Biochemist: The target is Replication factor A protein 3 from Pezizomycotina, possibly a single domain: MSEATPRILASHLEQFSHRSVRIVGRVRQLRGETGTIDAGGQITCHLTRDTHWQLNHAFEIIGKVQQDLSVKVLASTDMGPEGNIDFSAVEAVVEATHRHHEIFYEKEQ

The starting nanobody is: QVQLQESGGGLVQPGSSLRLSCAASGFTFEKALMHWVRQAPGKGPEWVSIISWDGDFKNYATSVKGRFSISRDNPSKTLYLQMNSLRPEDSAVYYCARFDDDKEFLAFVLRSYDYRGQGTQVTVSS

Predicted starting complex, target first:
Amino acid sequence: MSEATPRILASHLEQFSHRSVRIVGRVRQLRGETGTIDAGGQITCHLTRDTHWQLNHAFEIIGKVQQDLSVKVLASTDMGPEGNIDFSAVEAVVEATHRHHEIFYEKEQ
Amino acid sequence: QVQLQESGGGLVQPGSSLRLSCAASGFTFEKALMHWVRQAPGKGPEWVSIISWDGDFKNYATSVKGRFSISRDNPSKTLYLQMNSLRPEDSAVYYCARFDDDKEFLAFVLRSYDYRGQGTQVTVSS
Repeated sequence: MSEATPRILASHLEQFSHRSVRIVGRVRQLRGETGTIDAGGQITCHLTRDTHWQLNHAFEIIGKVQQDLSVKVLASTDMGPEGNIDFSAVEAVVEATHRHHEIFYEKEQ
Repeated sequence: QVQLQESGGGLVQPGSSLRLSCAASGFTFEKALMHWVRQAPGKGPEWVSIISWDGDFKNYATSVKGRFSISRDNPSKTLYLQMNSLRPEDSAVYYCARFDDDKEFLAFVLRSYDYRGQGTQVTVSS
């Protein structure tokens, strides 16, 4: 069942400022309490001590988009090495869902 | 019951064209995102193309972009894949699939496609 937390790409961050979102992407950088995930573009993420990211793995995160378009990570799930996921396909599907936002996101609120 | 029936495959020479069809029933076709997936022997599934319900948004895997064209006819509940300039690496069983809710997204991401039809074989060889 779909949750009320929409999936987005980097290009959607501005539209979802201050909202909780899901992002499927590849972890590219980790520095202290920040990291970068690539989901159709780079997204700066603020991590917590409970966040256990691994470089070049795919993750699904739940996070809150900040006013500066960074994402505060609330939860994350390791989906394994990035080769397990066809990211061109994921990005195409997520983009397609935003062409029909009302059906995929408002129905399940 | 969701039912999908793929057709239009065959044995062709490199450079040939084929048009695949997917007849759909058992769901509201005109409200579903539809896509094509292919699977060659001994390989994992490969996403090929997606089309929005009204046909306004289309996208393609890099390996087929510029050669393949996805389309749909909602009144006849039919999805199409026009394949031009076929290459031996396009040889596979081609399946259509729907995407109309969030759990199908998870199946898609994990390459756990739930094929509802038997697929149609495309073989490209000289």

How does it sit?

Structural biologist: All structures and binding effects here are computed, not measured. With each chain numbered sequentially, the binder's three CDRs and framework W47 lie against the target helix carrying A89, A92, V93 and A96. CDR2 extends to target H100, while CDR3 reaches target R7, V24, M79, I85 and D86.

Biochemist: How would you characterise the effect of F57N with F105E?

Structural biologist: Very unfavourable: predicted binding suffers greatly. Binder F57 in CDR2 rests against target E95, A96 and R99, and binder F105 in CDR3 covers target R7, V24, V93 and V94. Polar replacements probably cover these surfaces poorly, but the candidate yields no reliable structure to inspect.

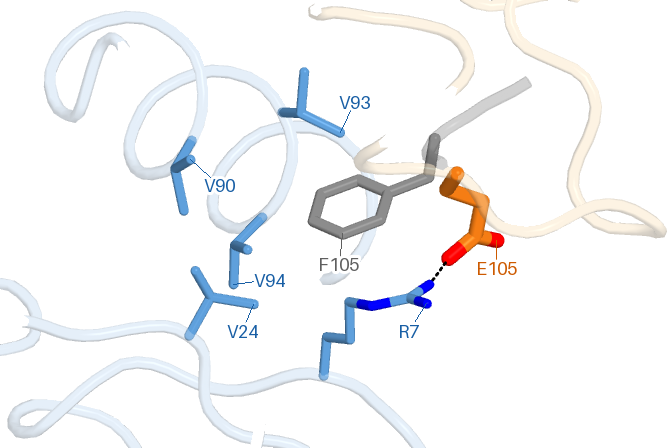
F105E near target R7, V24, V93 and V94, with the old side chain gray, the new one orange and target residues blue. In every panel, a dashed line is a polar contact in that particular model; the discussion ignores those that don't recur across predictions.

Biochemist: Would you estimate that F57Y with F108L strengthens, weakens or preserves binding?

Structural biologist: Strengthens, by this prediction, so it becomes the incumbent. Tyrosine keeps an aromatic ring against target E95, A96 and R99, and its hydroxyl may suit the charged neighbours. In CDR3, leucine meets target A89 and V93 as phenylalanine does, and binder W47 gains target S88. Neither substitution can be credited separately.

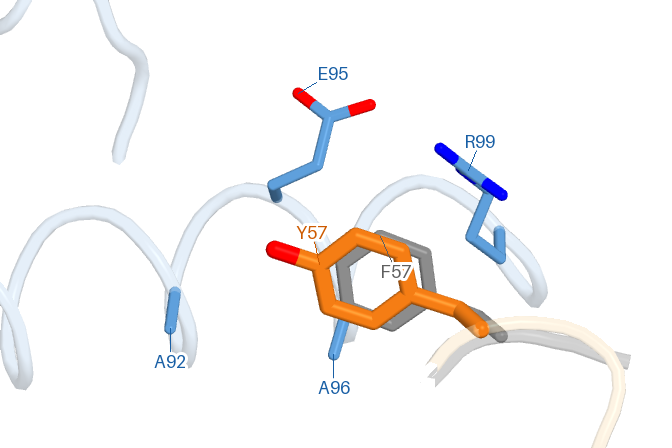
F57Y beside target E95, A96 and R99.

Biochemist: Is binding worse or better with F99I and L110R?

Structural biologist: Far better in the model, and both CDR3 substitutions carry forward. Isoleucine keeps target V93 but gives up target F104, while arginine, like leucine, only grazes the target. Binder V109 gains target A89 and a backbone-to-backbone hydrogen bond with target D86, although binder L108 loses target V93. The loop may be settling more favourably.

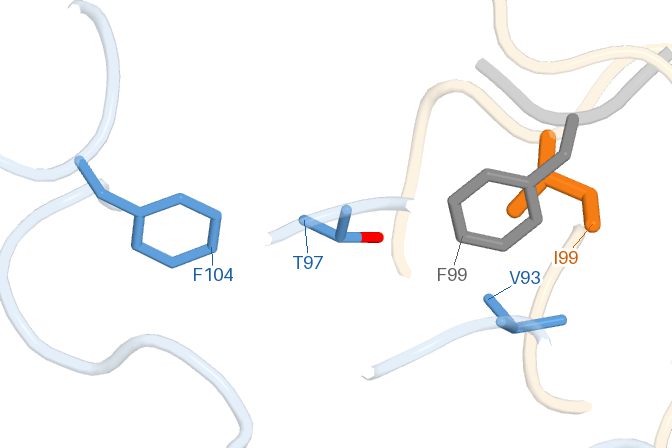
F99I with target V93, T97 and F104.

Biochemist: Pick the word for binding with Y57G and L108P: stronger or weaker?

Structural biologist: Much weaker, as predicted from a candidate with no dependable pose. Glycine removes the ring lying on target E95, A96 and R99. Proline replaces a leucine touching target A89 and may distort CDR3.

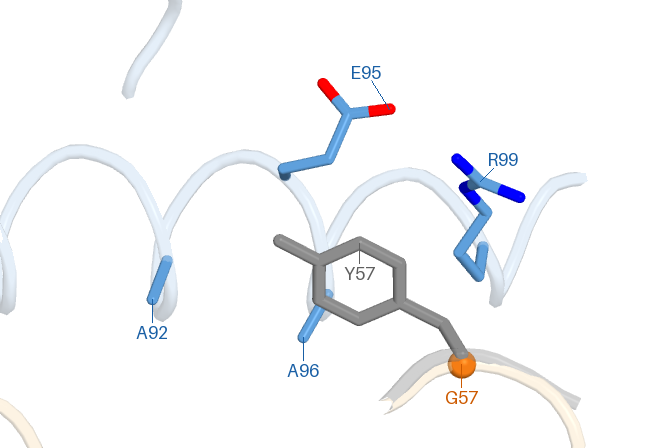
Y57G, laid onto the earlier design's pose, near target E95, A96 and R99.

Biochemist: What is the effect of W53P with I99D?

Structural biologist: Strongly unfavourable for computed binding. In CDR2, proline still touches target H100 but lacks tryptophan's hydrogen bond to it. Aspartate scarcely reaches target V93, where isoleucine packs, and a charge probably suits that nonpolar spot badly.

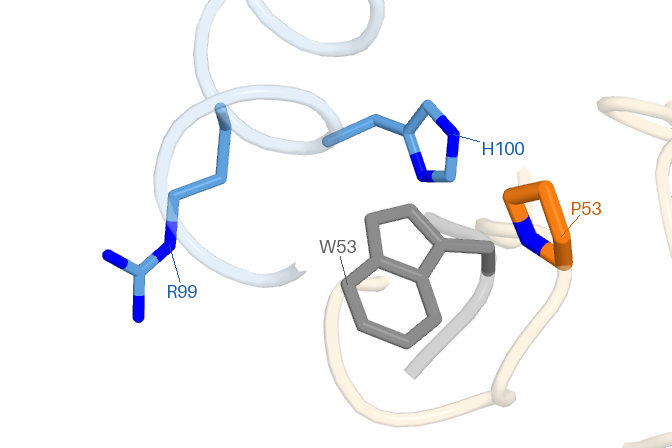
W53P beside target R99 and H100.

Biochemist: What is your estimate for D54S with L108F?

Structural biologist: They strengthen predicted binding, giving a new incumbent. The restored phenylalanine spans target A89 and V93, whereas leucine reaches only A89. Target D86 gains a hydrogen bond from binder W47 and a salt bridge from binder R111, though binder W53 loses its hydrogen bond to target H100. Position 54 in CDR2 makes no consistent contact either way, but removing its charge could contribute.

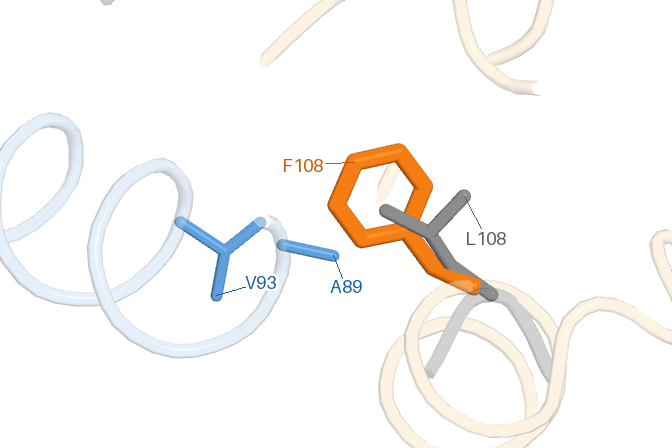
L108F against target A89 and V93.

Biochemist: Is binding better or worse with F105I and R110Y?

Structural biologist: Worse, as modelled. Isoleucine keeps target V93 but exchanges target R7 and V24 for F104. Tyrosine settles on target M79 and I85, which arginine only brushes, yet that apparently cannot offset losing the ring at binder position 105.

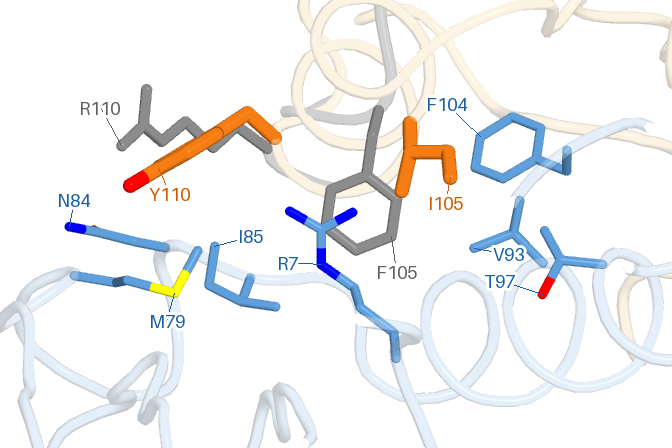
F105I and R110Y among target R7, M79, I85, V93 and F104.

Biochemist: Stronger or weaker with L33I and D102E?

Structural biologist: Much weaker, by prediction. Binder D102 in CDR3 forms salt bridges with target R7 and R22. The longer glutamate keeps only R7 and approaches target E60, which may repel it. In CDR1, either residue at position 33 touches target A96.

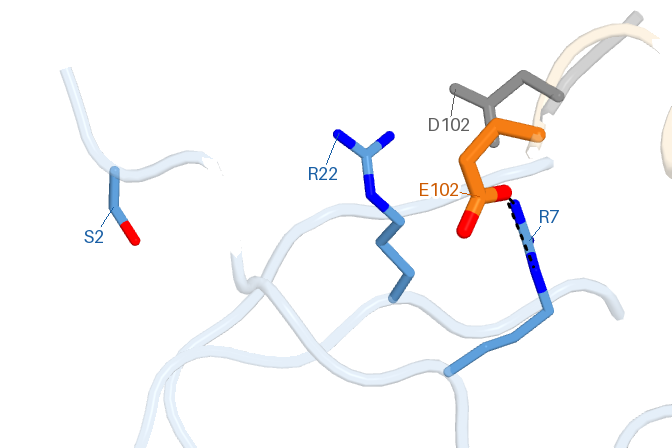
D102E near target R7 and R22.

Biochemist: How would you characterise L33I paired with F108L?

Structural biologist: Unfavourable: modelled binding suffers. Isoleucine adds target T97 to A96, but leucine at 108 loses target V93, and target D86 loses its bonds to binder W47 and R111. That mirrors the changes accompanying L108F, suggesting the ring helps organise this region.

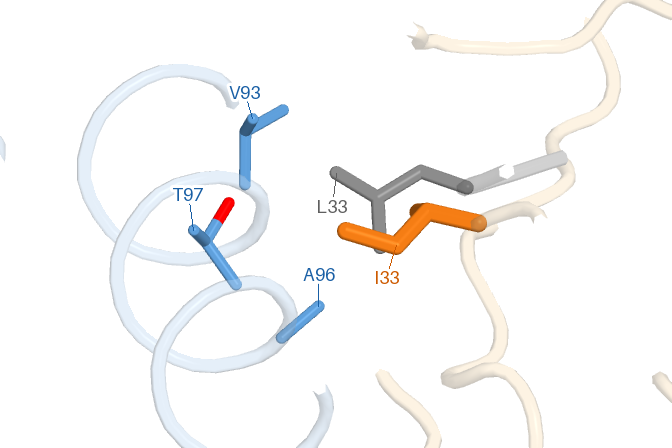
L33I beside target V93, A96 and T97.

Biochemist: Do D101L and V109Y strengthen, weaken or preserve binding?

Structural biologist: They weaken it greatly, by this computed estimate. In CDR3, leucine reaches target R7, T97 and F104, where aspartate has no stable contact. Tyrosine retains valine's backbone bond to target D86 and its contact with V90, but loses target I85 and A89, perhaps through excess bulk. The salt bridge from binder D102 to target R7 also disappears.

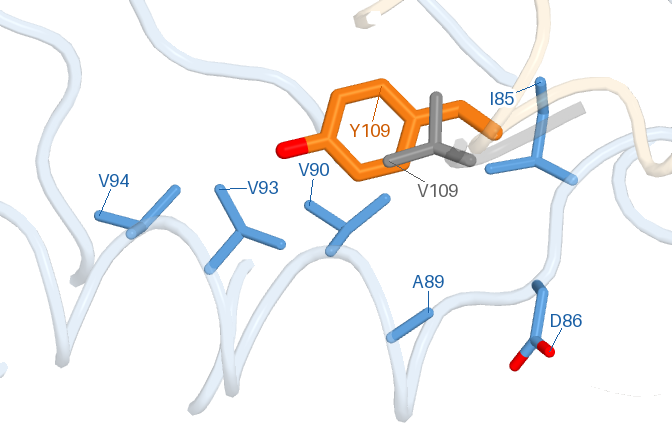
V109Y among target I85, D86, A89 and V90.

Biochemist: Is binding worse or better with F108V and R110L?

Structural biologist: Far worse in the prediction. Valine still touches target A89 and V93, while leucine lacks even arginine's glancing contacts. Target D86 again loses its bonds to binder W47 and R111, which may matter, since the local packing hardly explains so large a drop.

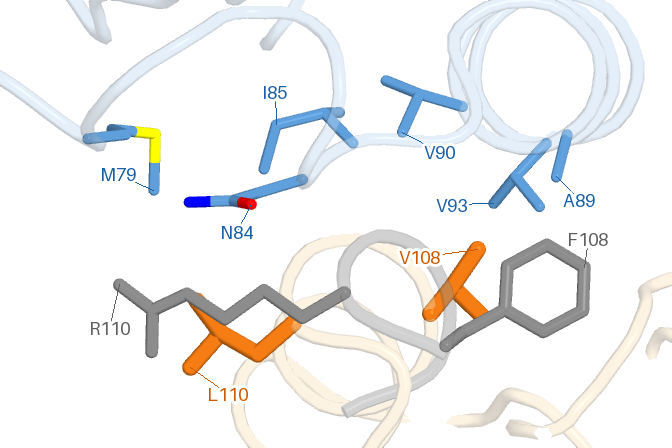
F108V and R110L with target M79, I85, A89 and V93.

Biochemist: Which word fits S52W with F105Y: stronger or weaker?

Structural biologist: Weaker, by a large predicted margin. In CDR2, serine only skims target A96 and R99, whereas tryptophan presses on target A96 and H100 and may crowd its neighbours. Tyrosine keeps target R7 and V93 but loses V24, possibly because its hydroxyl fits that nonpolar patch poorly. Either could be responsible.

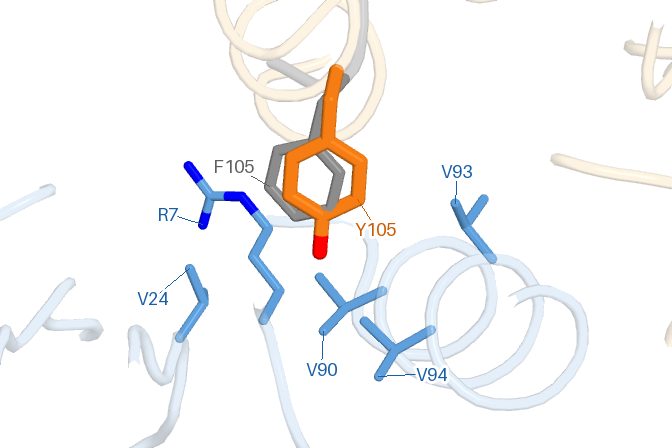
F105Y near target R7, V24 and V93.

Biochemist: What effect do D100L and V109I have?

Structural biologist: Neutral: predicted binding is about unaltered, so the incumbent stays. Binder position 100 in CDR3 has no lasting contact either way. Isoleucine, branched like valine, preserves the packing on target I85, A89 and V90 and the backbone bond to target D86.

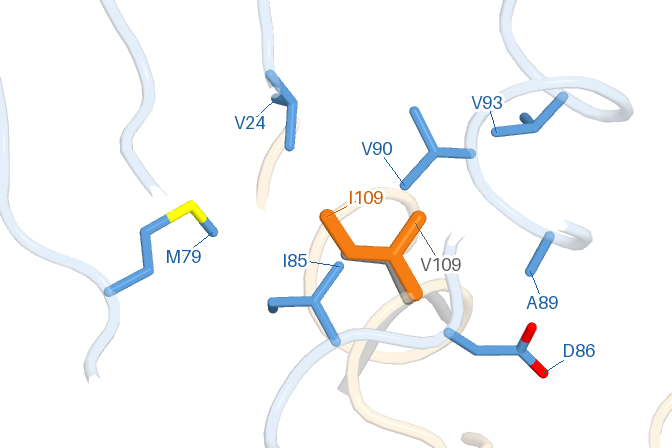
V109I among target I85, D86, A89 and V90.

Biochemist: What is your estimate for I99T with R111F?

Structural biologist: They weaken binding, by this prediction. The smaller, more polar threonine largely loses isoleucine's contact with target V93. Further along CDR3, phenylalanine lies across target N84, I85 and D86 but cannot form arginine's salt bridge to D86. Broader packing apparently does not repay those losses.

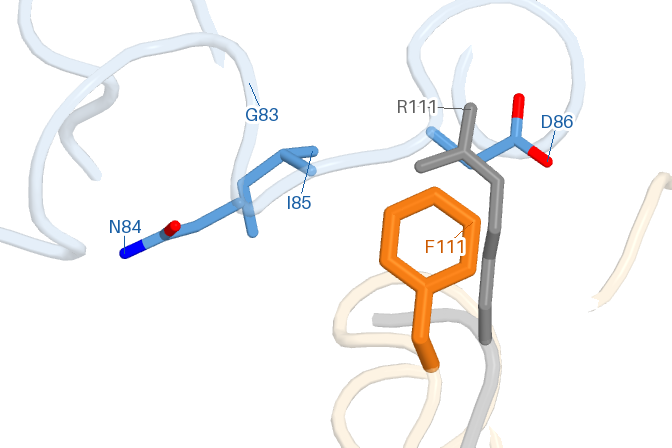
R111F beside target N84, I85 and D86.

Biochemist: Is binding better or worse with I50Y and S54G?

Structural biologist: Far worse, as computed. Binder I50 in CDR2 sits on target A92 and V93, whereas tyrosine meets target A96 and the nanobody shifts, suggesting too little room for the ring. Position 54 still has no consistent contact, though glycine could loosen its loop.

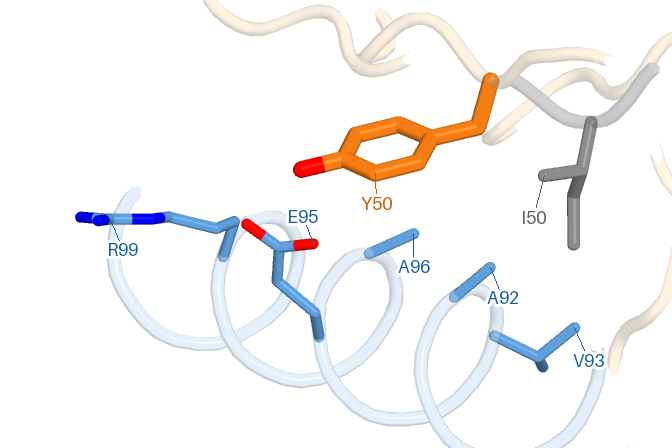
I50Y near target A92, V93 and A96.

Biochemist: Stronger or weaker with L106F and R110A?

Structural biologist: Neither; predicted binding is about equal, and the incumbent stays. In CDR3, leucine only grazes target M79, while phenylalanine contacts target R7, E60 and M79. Alanine, like arginine, just brushes target N84 and I85. Both positions may be tolerant, or the effects may cancel.

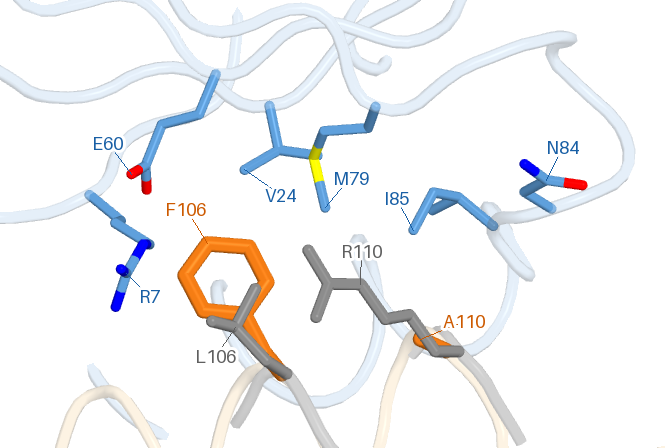
L106F and R110A with target R7, E60, M79, N84 and I85.

Biochemist: Which candidate ranks highest overall?

Structural biologist: The one carrying D54S, F57Y, F99I and L110R, with F108 as in the starting design. Its modelled interface is confident, and it is predicted to bind far better than the start.

Its sequence is: QVQLQESGGGLVQPGSSLRLSCAASGFTFEKALMHWVRQAPGKGPEWVSIISWSGDYKNYATSVKGRFSISRDNPSKTLYLQMNSLRPEDSAVYYCARIDDDKEFLAFVRRSYDYRGQGTQVTVSS

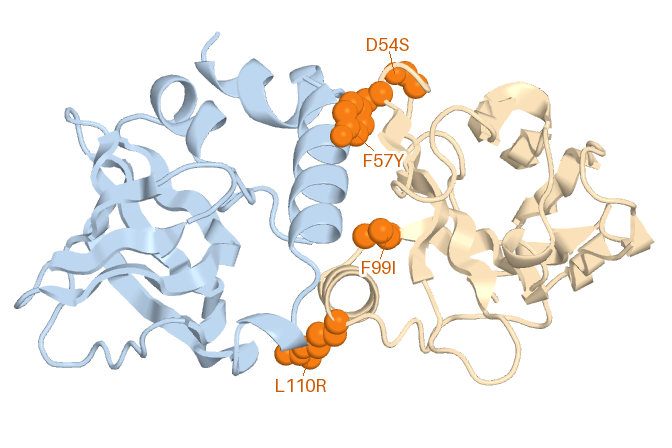
The whole final complex, with the target pale blue, the binder pale orange and side chains that differ from the start as orange spheres.

Biochemist: What does this target want from a binder?

Structural biologist: Because the substitutions come in pairs, individual preferences are inferences. The predictions favour closely fitted nonpolar side chains along the target helix: binder L33 on A96, I50 and I99 on V93, F108 across A89 and V93, and valine or isoleucine at 109 against A89 and V90. They also favour aromatics at binder W53, Y57 and F105, facing target H100, R99 and V24 respectively.

Around that core, they favour binder D102 bridging target R7 and R22, and binder W47, R111 and the backbone of V109 all bonding to target D86. Binder positions 100, 106 and 110 look more permissive.

They disfavour polar replacements at binder positions 99 and 105, extra bulk at 50 and 52, a large ring at 109, a longer acid at 102, and removal of the rings at 53, 57 or 105. Extra contact is not worth pursuing where it disrupts the bonds to target R7 or D86.